# Substitutions in a minibinder against a transcriptional regulator

The target is a transcriptional regulator, or possibly one domain of it.

Target sequence: MSEERPRYQERPSRLPGAVVWTWDAPDRPPREPRSVLPDGCMDLIRTGGRLVVAGPDTHAFQVAPGDRGSCAAIRFAPGTAPVLLGVPAHELRDHRAELADLWPAAAVRRLTERLDEAADPAAALERFALDRIAETGPPDPRTVAVAEALRRGGSVAATAAETGLGARRLHRLSLAAFGYGPKTLARILRLQRALALIRTGLPYAEAACAAGCTDQAHLVREMRALAGTTLGAYFSPGDPVGVAGAAGEAGAAGEAGANSETPHPSGSSTTA

The binder is a helical protein of 70 residues.

Starting binder sequence: DDDEEDYRIMQRLFRKLFEAIGDENPELREELERLFDRFERLFSDDADDEAWMDFFDAYEEFFRRYFRRR

Predicted starting complex, target first:
Amino acid sequence: MSEERPRYQERPSRLPGAVVWTWDAPDRPPREPRSVLPDGCMDLIRTGGRLVVAGPDTHAFQVAPGDRGSCAAIRFAPGTAPVLLGVPAHELRDHRAELADLWPAAAVRRLTERLDEAADPAAALERFALDRIAETGPPDPRTVAVAEALRRGGSVAATAAETGLGARRLHRLSLAAFGYGPKTLARILRLQRALALIRTGLPYAEAACAAGCTDQAHLVREMRALAGTTLGAYFSPGDPVGVAGAAGEAGAAGEAGANSETPHPSGSSTTA
Amino acid sequence: DDDEEDYRIMQRLFRKLFEAIGDENPELREELERLFDRFERLFSDDADDEAWMDFFDAYEEFFRRYFRRR
């Protein structure tokens, strides 16, 4: 029998670029707040009998110690959630909203009932997203192209040239799809690349350069600006009793050390 | 049509920022007023892409500074 199942679990979705994840709340909530870092994504989260949309973050989101219940969620690739939800991303920037405030009550009730009846609510959320994309169609191909170019470390100028968008069109597209401008998305994705490299064991200076920062000091400034903390604090062992994984890639609380933690639970908070 | 939509979206975003800042931080509000005046001039002057990219960088940096104070 599995005796120590991780509280945070995730798997790739059949929806391209999406991740299905779950979090099992501990019986005793942690004393310290948890920080959820920006990642360019939006999430649809089932928690406490409610459906919550986590909008795109420009700064770390703090989850209060008592506010985190168990949840199942789907995290969408940048640009996908606005299409499926019918809400431009900038309307939800740095916010958590109940789906009931965005959709007709009957639709929310039908989805809630489906999830309540499902043996696997996370799989049911994924099924819902797949059904929804079949109805709405995929994101604008230019949205996909912009996100992919910036994920690879391309400049905003190069991305504008590749897509044939002028500055105003690129910014408008980025607001609707990502919630902010393309340079902000680029900074967030660069930070996420650097953090991922550090998790594989690269020294900070090497990870900074490989991710596209000029040096370690540049990465340190970006970590403070976007996450409100330092690399040392983020990756250091936390209190011995911390509930690891509540903030996803926050492995800083991890005494376990070897646990694979990814930068995914950006929308795990339950209320706005 | 596209020009009108661009203007409308930005005007709405500026309005939300003015409302969020209120009168509590007059220096920050004054910065936002100058940024809005710059937006209006660039739009009126039919500015080129380079000027618009510089403006959008400033706008996004202003927004980030505002939230960092929270």
């Amino acid at each position: 029998m599995s005796e120590e199942r991780p509280r945070y679990q995730e798997r790739p979705s059949r929806l391209p670029g999406a991740v299905v994840w779950t979090w099992d709340a501990p019986d005793r909530p942690p004393r310290e707040p948890r920080s959820v870092l920006p990642d360019g994504c939006m999430d649809l989260i089932r928690t406490g009998g409610r459906l919550v949309v986590a909008g795109p973050d420009t700064h770390a989101f703090q989850v209060a110690p008592g506010d985190r219940g168990s949840c199942a969620a789907i995290r969408f690739a940048p640009g996908t959630a606005p299409v499926l939800l019918g809400v431009p991303a900038h309307e939800l920037r740095d916010h958590r909203a109940e789906l009931a405030d965005l959709w007709p009550a009957a639709a929310v009730r039908r989805l809630t009932e489906r999830l309540d009846e499902a043996a696997d609510p996370a799989a049911a959320l994924e099924r819902f997203a797949l059904d929804r994309i079949a109805e709405t169609g995929p994101p604008d191909p230019r949205t996909v192209a912009v996100a992919e170019a910036l994920r690879r470390g391309g400049s905003v100028a190069a991305t504008a040239a590749e897509t044939g968008l002028g500055a105003r069109r690129l910014h408008r597209l980025s607001l609707a799809a990502f919630g902010y401008g393309p340079k902000t998305l680029a900074r967030i994705l660069r930070l996420q690349r650097a953090l991922a490299l550090i998790r594989t064991g690269l020294p900070y200076a090497e990870a900074a350069c490989a991710a596209g920062c000029t040096d370690q000091a540049h990465l340190v400034r970006e970590m403070r600006a976007l996450a409100g903390t330092t690399l040392g604090a983020y990756f250091s062992p936390g209190d011995p009793v911390g509930v690891a994984g509540a903030a996803g890639e926050a492995g800083a609380a991890g005494e376990a050390g070897a646990n694979s933690e990814t930068p995914h639970p950006s929308g795990s908070s339950t209320t706005a | 049509d596209d020009d009108e939509e661009d203007y409308r979206i930005m005007q709405r975003l500026f309005r939300k920022l003015f409302e969020a800042i209120g009168d509590e931080n007059p220096e920050l509000r004054e910065e936002l007023e100058r940024l809005f005046d710059r937006f209006e001039r660039l739009f009126s002057d039919d500015a080129d892409d380079e000027a618009w990219m510089d403006f959008f960088d400033a706008y996004e940096e202003f927004f980030r500074r505002y939230f960092r104070r929270r």

The site is mostly helical. It includes the target's basic R168, R172, K183 and R187, its nonpolar A167 and L175, and its loop residues T58, H59 and R93. The binder faced it with its first and third helices. All structures and binding outcomes here are in silico predictions, not measurements.

## K to E at position 16, E to K at position 61

The interaction made by this candidate was predicted to lose much of the starting design's strength. In the binder's first helix, K16 had formed a salt bridge with target E91, while E61, in the third, had grazed target R187. Both reversals risked putting like charges together, but no reliable pose emerged to show this.

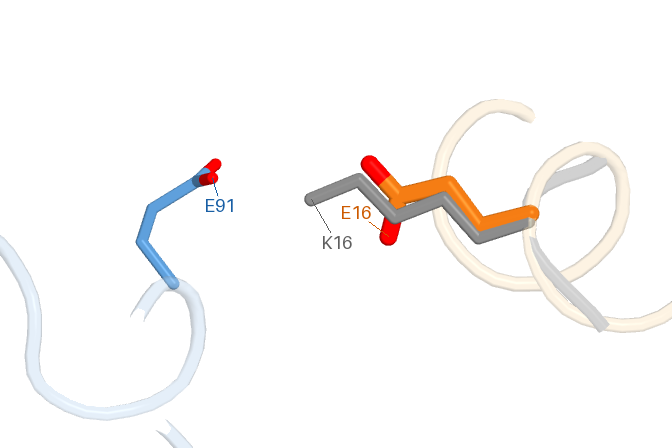
K to E at position 16 near target E91, overlaid on the earlier pose, with the old side chain gray, the new one orange and target residues blue. Only one of the repeated predictions is pictured each time, with dashes for its possible hydrogen bonds; the text follows the consensus of the predictions, so the two can differ.

## D to S at position 57

Carrying this substitution, the binder formed a far weaker predicted interaction than the starting design. Its third-helix D57 had rested against target K183 in a salt bridge, which neutral serine cannot make. The candidate could not be placed with confidence, suggesting that this charge pair helped anchor the helix.

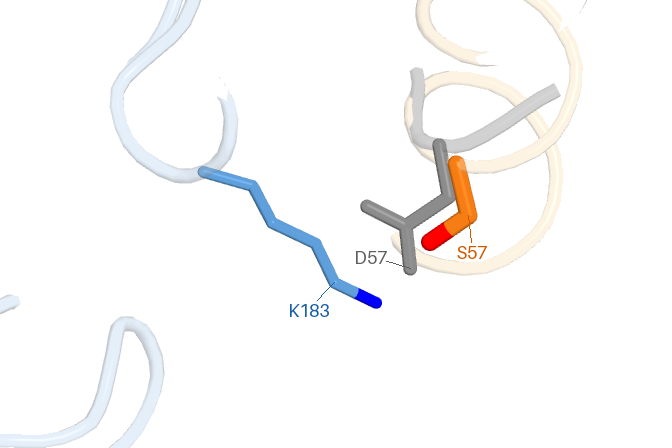
D to S at position 57 near target K183, overlaid on the earlier pose.

## D to Y at position 6, W to F at position 52

Here the computed call was that binding fell steeply. The binder's D6 had formed salt bridges with target R168 and R172, and its W52 had lain against that same R168. The pair removed a charge and shrank a ring around one arginine, but with no dependable pose, the cause stayed open.

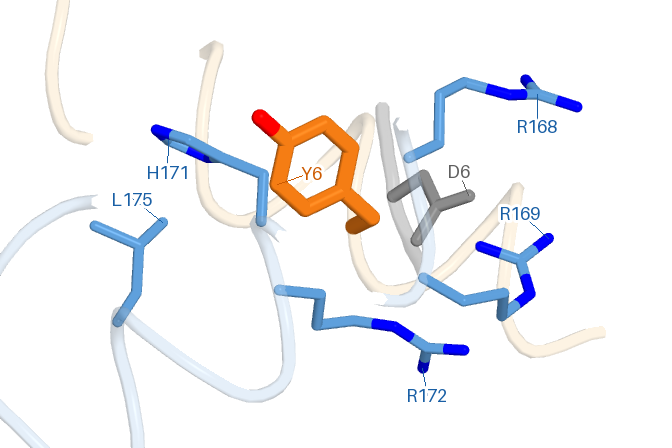
D to Y at position 6, overlaid on the earlier pose, with target R168, R169, H171, R172 and L175.

## W to S at position 52, R to Y at position 68

This candidate's modelled interaction lost a great deal of strength, and its placement was uncertain. Serine lacks the broad ring that binder W52 had offered target R168, a plausible cost. Binder R68 had only brushed target A225, though its replacement may also have contributed.

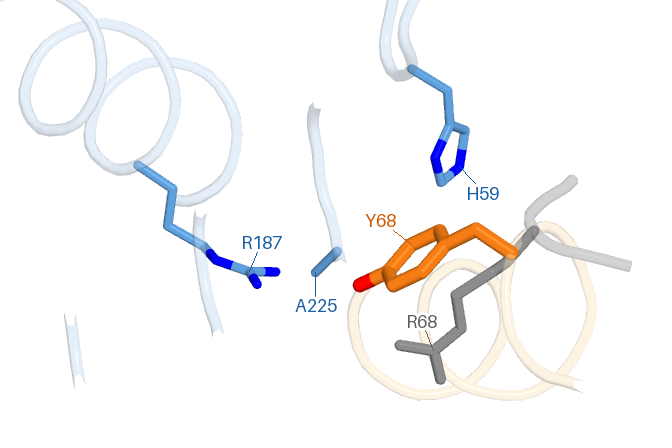
R to Y at position 68, overlaid on the earlier pose, with target H59, R187 and A225.

## W to Y at position 52, F to W at position 56

With these substitutions, the predicted interaction was far weaker than the starting design's. The binder's W52 and F56, a helical turn apart, had both leaned on target R168, with F56 also reaching target H171. Keeping both aromatic was not enough, and there was no trustworthy pose to explain why.

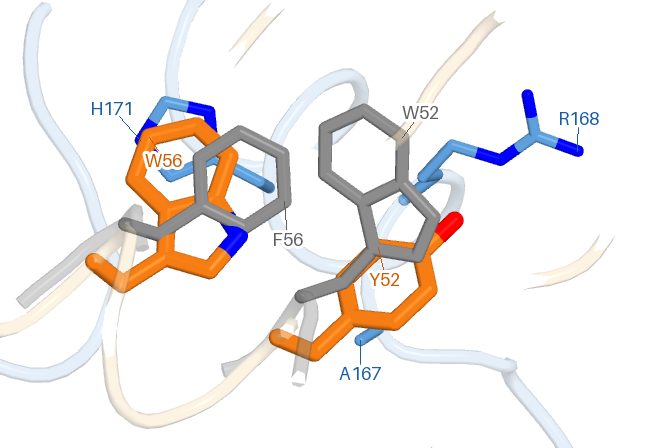
W to Y at position 52 and F to W at position 56, overlaid on the earlier pose, with target A167, R168 and H171.

## R to L at position 64

The prediction for this candidate was a large rise in binding. In the binder's third helix, R64 had pressed against target R187, bringing positive charges together. Leucine was uncharged and settled against target T58, so the gain probably came from relieving repulsion while still filling the space. This became the best design so far.

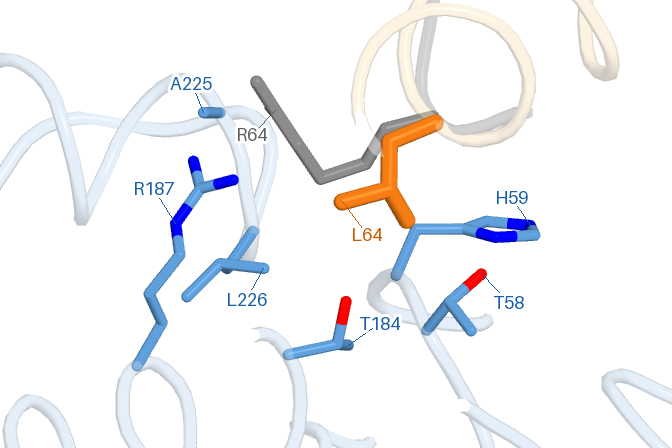
R to L at position 64, with target T58, H59, T184, R187, A225 and L226.

## D to E at position 6, F to L at position 67

The interaction made by this variant was computed to lose much strength against the best design so far, and no pose was credible. Binder D6 had paired with target R168, R169 and R172, and binder F67 had rested on target H59. Glutamate kept the charge with a longer reach, while leucine gave up the flat ring, and either could have disturbed the fit.

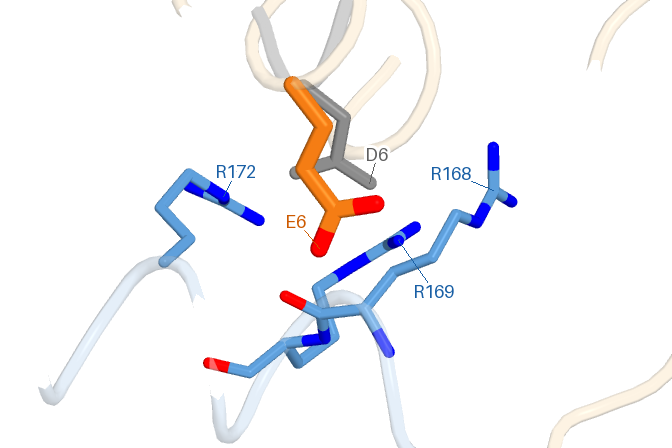
D to E at position 6, overlaid on the earlier pose, with target R168, R169 and R172.

## L to I at position 13, M to Y at position 53

Carrying this pair, the binder was predicted to interact far more weakly. At position 13, isoleucine kept leucine's contact with target H90 but lost target L175, perhaps because it branches closer to the backbone. At position 53, tyrosine touched target A167 just as methionine had. A new salt bridge between binder E60 and target R93 was not enough to compensate.

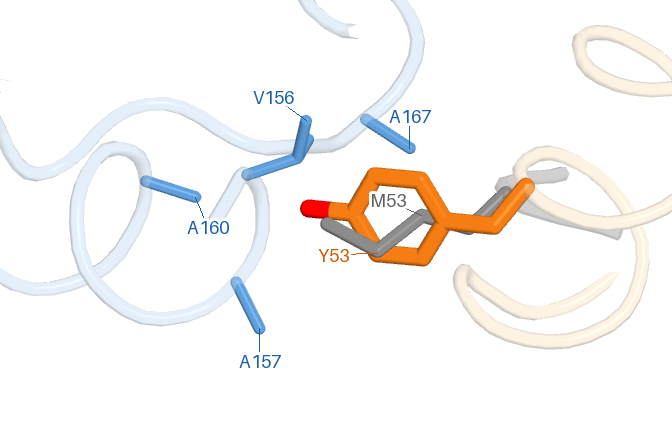
M to Y at position 53, with target V156, A157, A160 and A167.

## M to F at position 53, F to E at position 63

For this candidate, computed binding was up. Binder F53 spread beyond target A167 onto V156 and A160, a nonpolar patch that may suit a ring without tyrosine's hydroxyl. At position 63, glutamate replaced simple contact with target R93 by a salt bridge. Binder E60 also traded a hydrogen bond to the target backbone at G181 for bonds at K183 and T184. Neither substitution could claim the gain alone, and both were carried forward.

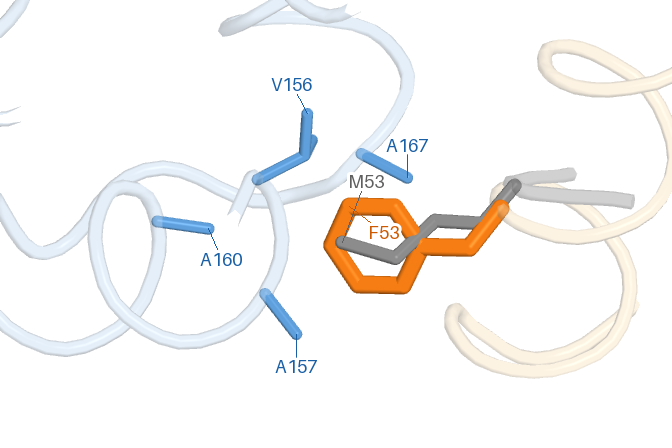
M to F at position 53, with target V156, A157, A160 and A167.

## E to Y at position 5, R to E at position 68

The modelled interaction roughly kept the strength of the best design so far. The binder's Y5 lay against target R172 as E5 had, and its E68 retained contact with target A225, suggesting that neither charge was critical. Binder E61 gained a salt bridge to target K183, while binder D2 lost one to target R169. The pair was not kept.

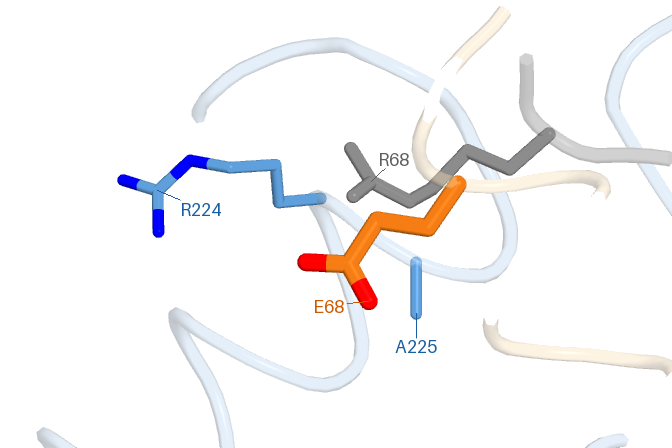
R to E at position 68, with target R224 and A225.

## D to Y at position 6, E to D at position 61

With these substitutions, the binder formed a stronger predicted interaction, and both were carried forward. Binder Y6 gave up aspartate's salt bridge to target R172, but lay across target R168, H171, R172 and L175 and hydrogen-bonded to H171. The shorter binder D61 kept the salt bridge to target R187 and added one to K183. Binder D46 also paired with target R168.

Either substitution may have driven the gain. Tyrosine at position 6 had earlier been part of a steep predicted loss, so its effect apparently depended on the rest of the binder.

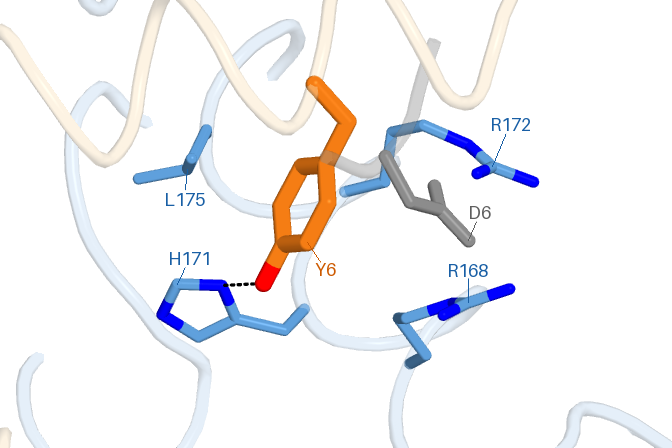
D to Y at position 6, with target R168, H171, R172 and L175.

## D to T at position 3, E to F at position 63

The computed call here was a sharp drop in binding. Binder D3 had formed salt bridges with target R168 and R172, whereas threonine hardly reached R168. Binder F63 touched target T58 and R93 but could not pair with the arginine's charge. Lost charge pairing at both ends of the site was a likely cause, though the shares could not be separated.

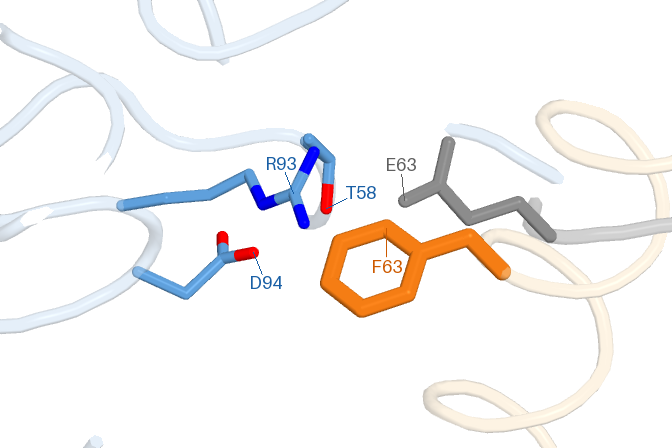
E to F at position 63, with target T58, R93 and D94.

## L to M at position 13, E to S at position 60

This candidate's interaction was predicted to hold about the same strength, and it was not adopted. Binder M13 preserved leucine's contact with target L175. Binder S60 lost glutamate's hydrogen bonds to the target backbone, but still bonded to target T184 and added a bond to R187. Hydrogen bonding may have mattered more than charge here.

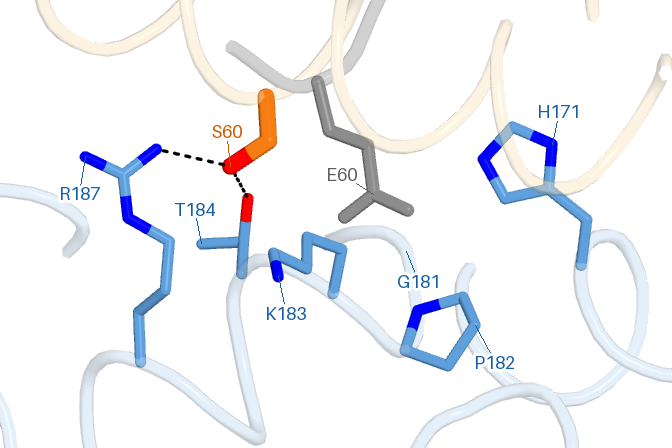
E to S at position 60, with target H171, G181, P182, K183, T184 and R187.

## W to F at position 52, F to N at position 56

Carrying this pair, the binder roughly matched the best design so far in predicted strength. Its F52 still rested on target R168. Its N56 lost phenylalanine's contact with that arginine but stayed against target H171 and hydrogen-bonded to the backbone of target A167, possibly offsetting the missing ring. Neither substitution was retained.

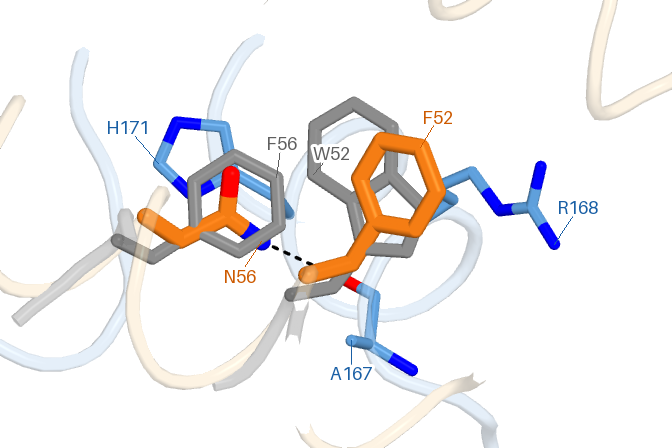
W to F at position 52 and F to N at position 56, with target A167, R168 and H171.

## R to M at position 68

For this substitution, modelled binding was about flat. Near the binder's end, R68 had touched target H59 and A225 and made a backbone hydrogen bond with H59. Methionine lay against target R224 and A225 instead, apparently an even trade, and was not kept.

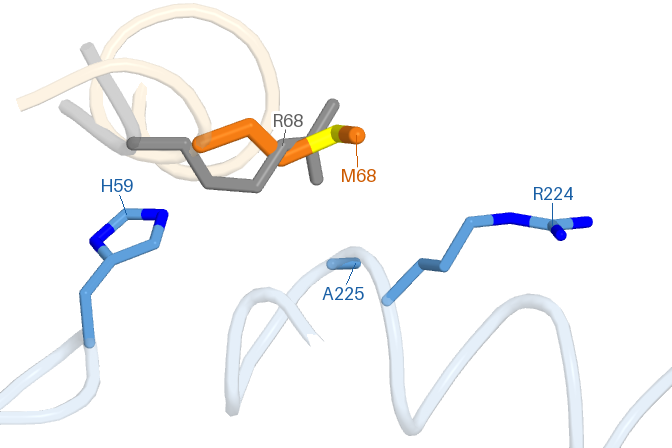
R to M at position 68, with target H59, R224 and A225.

## W to F at position 52

The interaction made by this variant kept roughly the same computed strength, so tryptophan stayed. Phenylalanine lay against target R168 as tryptophan had, suggesting that the smaller ring sufficed in this design. Its earlier poor showing may have reflected the accompanying substitution or the starting background.

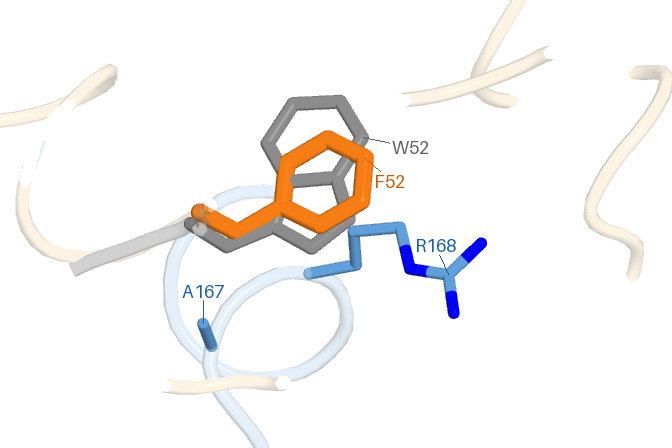
W to F at position 52, with target A167 and R168.

## I to T at position 9

With threonine here, the binder's predicted interaction was about level with that of the best design so far. Both side chains branch near the backbone and both touched target H90, so this first-helix contact seemed to tolerate a smaller, more polar residue. Isoleucine was retained.

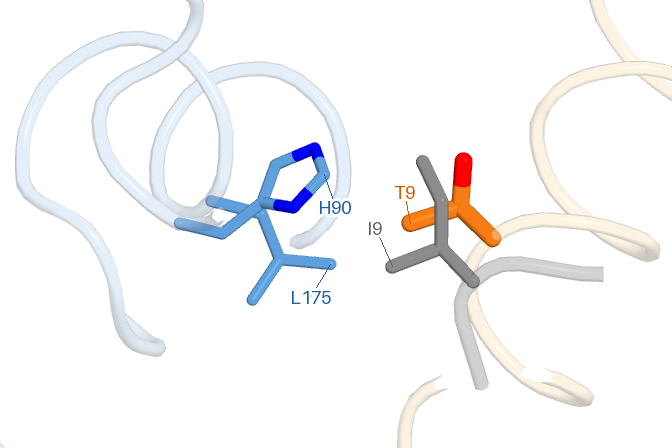
I to T at position 9, with target H90 and L175.

## The best design and what the target wants

The best design overall combined D to Y at position 6, M to F at position 53, E to D at position 61, F to E at position 63 and R to L at position 64. It was predicted to bind far more strongly than the start, with a confidently modelled interface.

Final binder sequence: DDDEEYYRIMQRLFRKLFEAIGDENPELREELERLFDRFERLFSDDADDEAWFDFFDAYEDFELRYFRRR

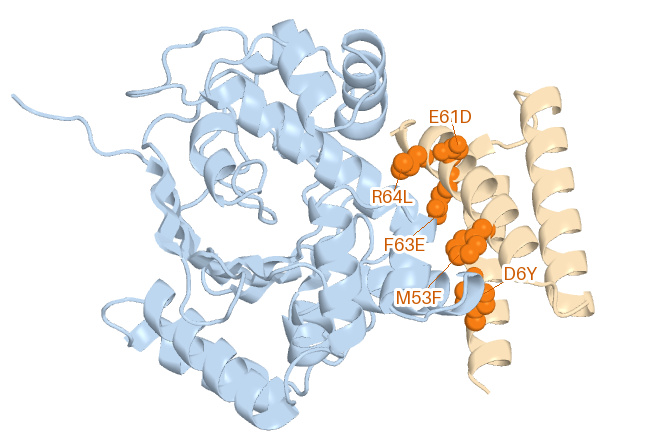
The final complex, with the target pale blue, the binder pale orange and side chains that differ from the start as orange spheres.

The predictions favor a binder that answers this target's positive charges with acids: position 3 for target R168 and R172, positions 57 and 61 for target K183 and R187, and position 63 for target R93. Position 64, beside target R187, is best served by an uncharged residue such as leucine, the only gain traced to a single substitution.

Around these, they favor tyrosine at position 6 against target H171, phenylalanine at 53 on the target's V156, A160 and A167, tryptophan or phenylalanine at 52 on target R168, and leucine or methionine at 13 on target L175. Position 60 appears to need a hydrogen-bonding partner for target T184. Positions 5, 9 and 68 each tolerated change, as did 56 with asparagine.

The clearest things to avoid are arginine at position 64 and serine in place of the acid at 57. Removing the acids at 3 and 63, or the rings at 52 and 67, also looks risky, although that evidence comes only from paired substitutions.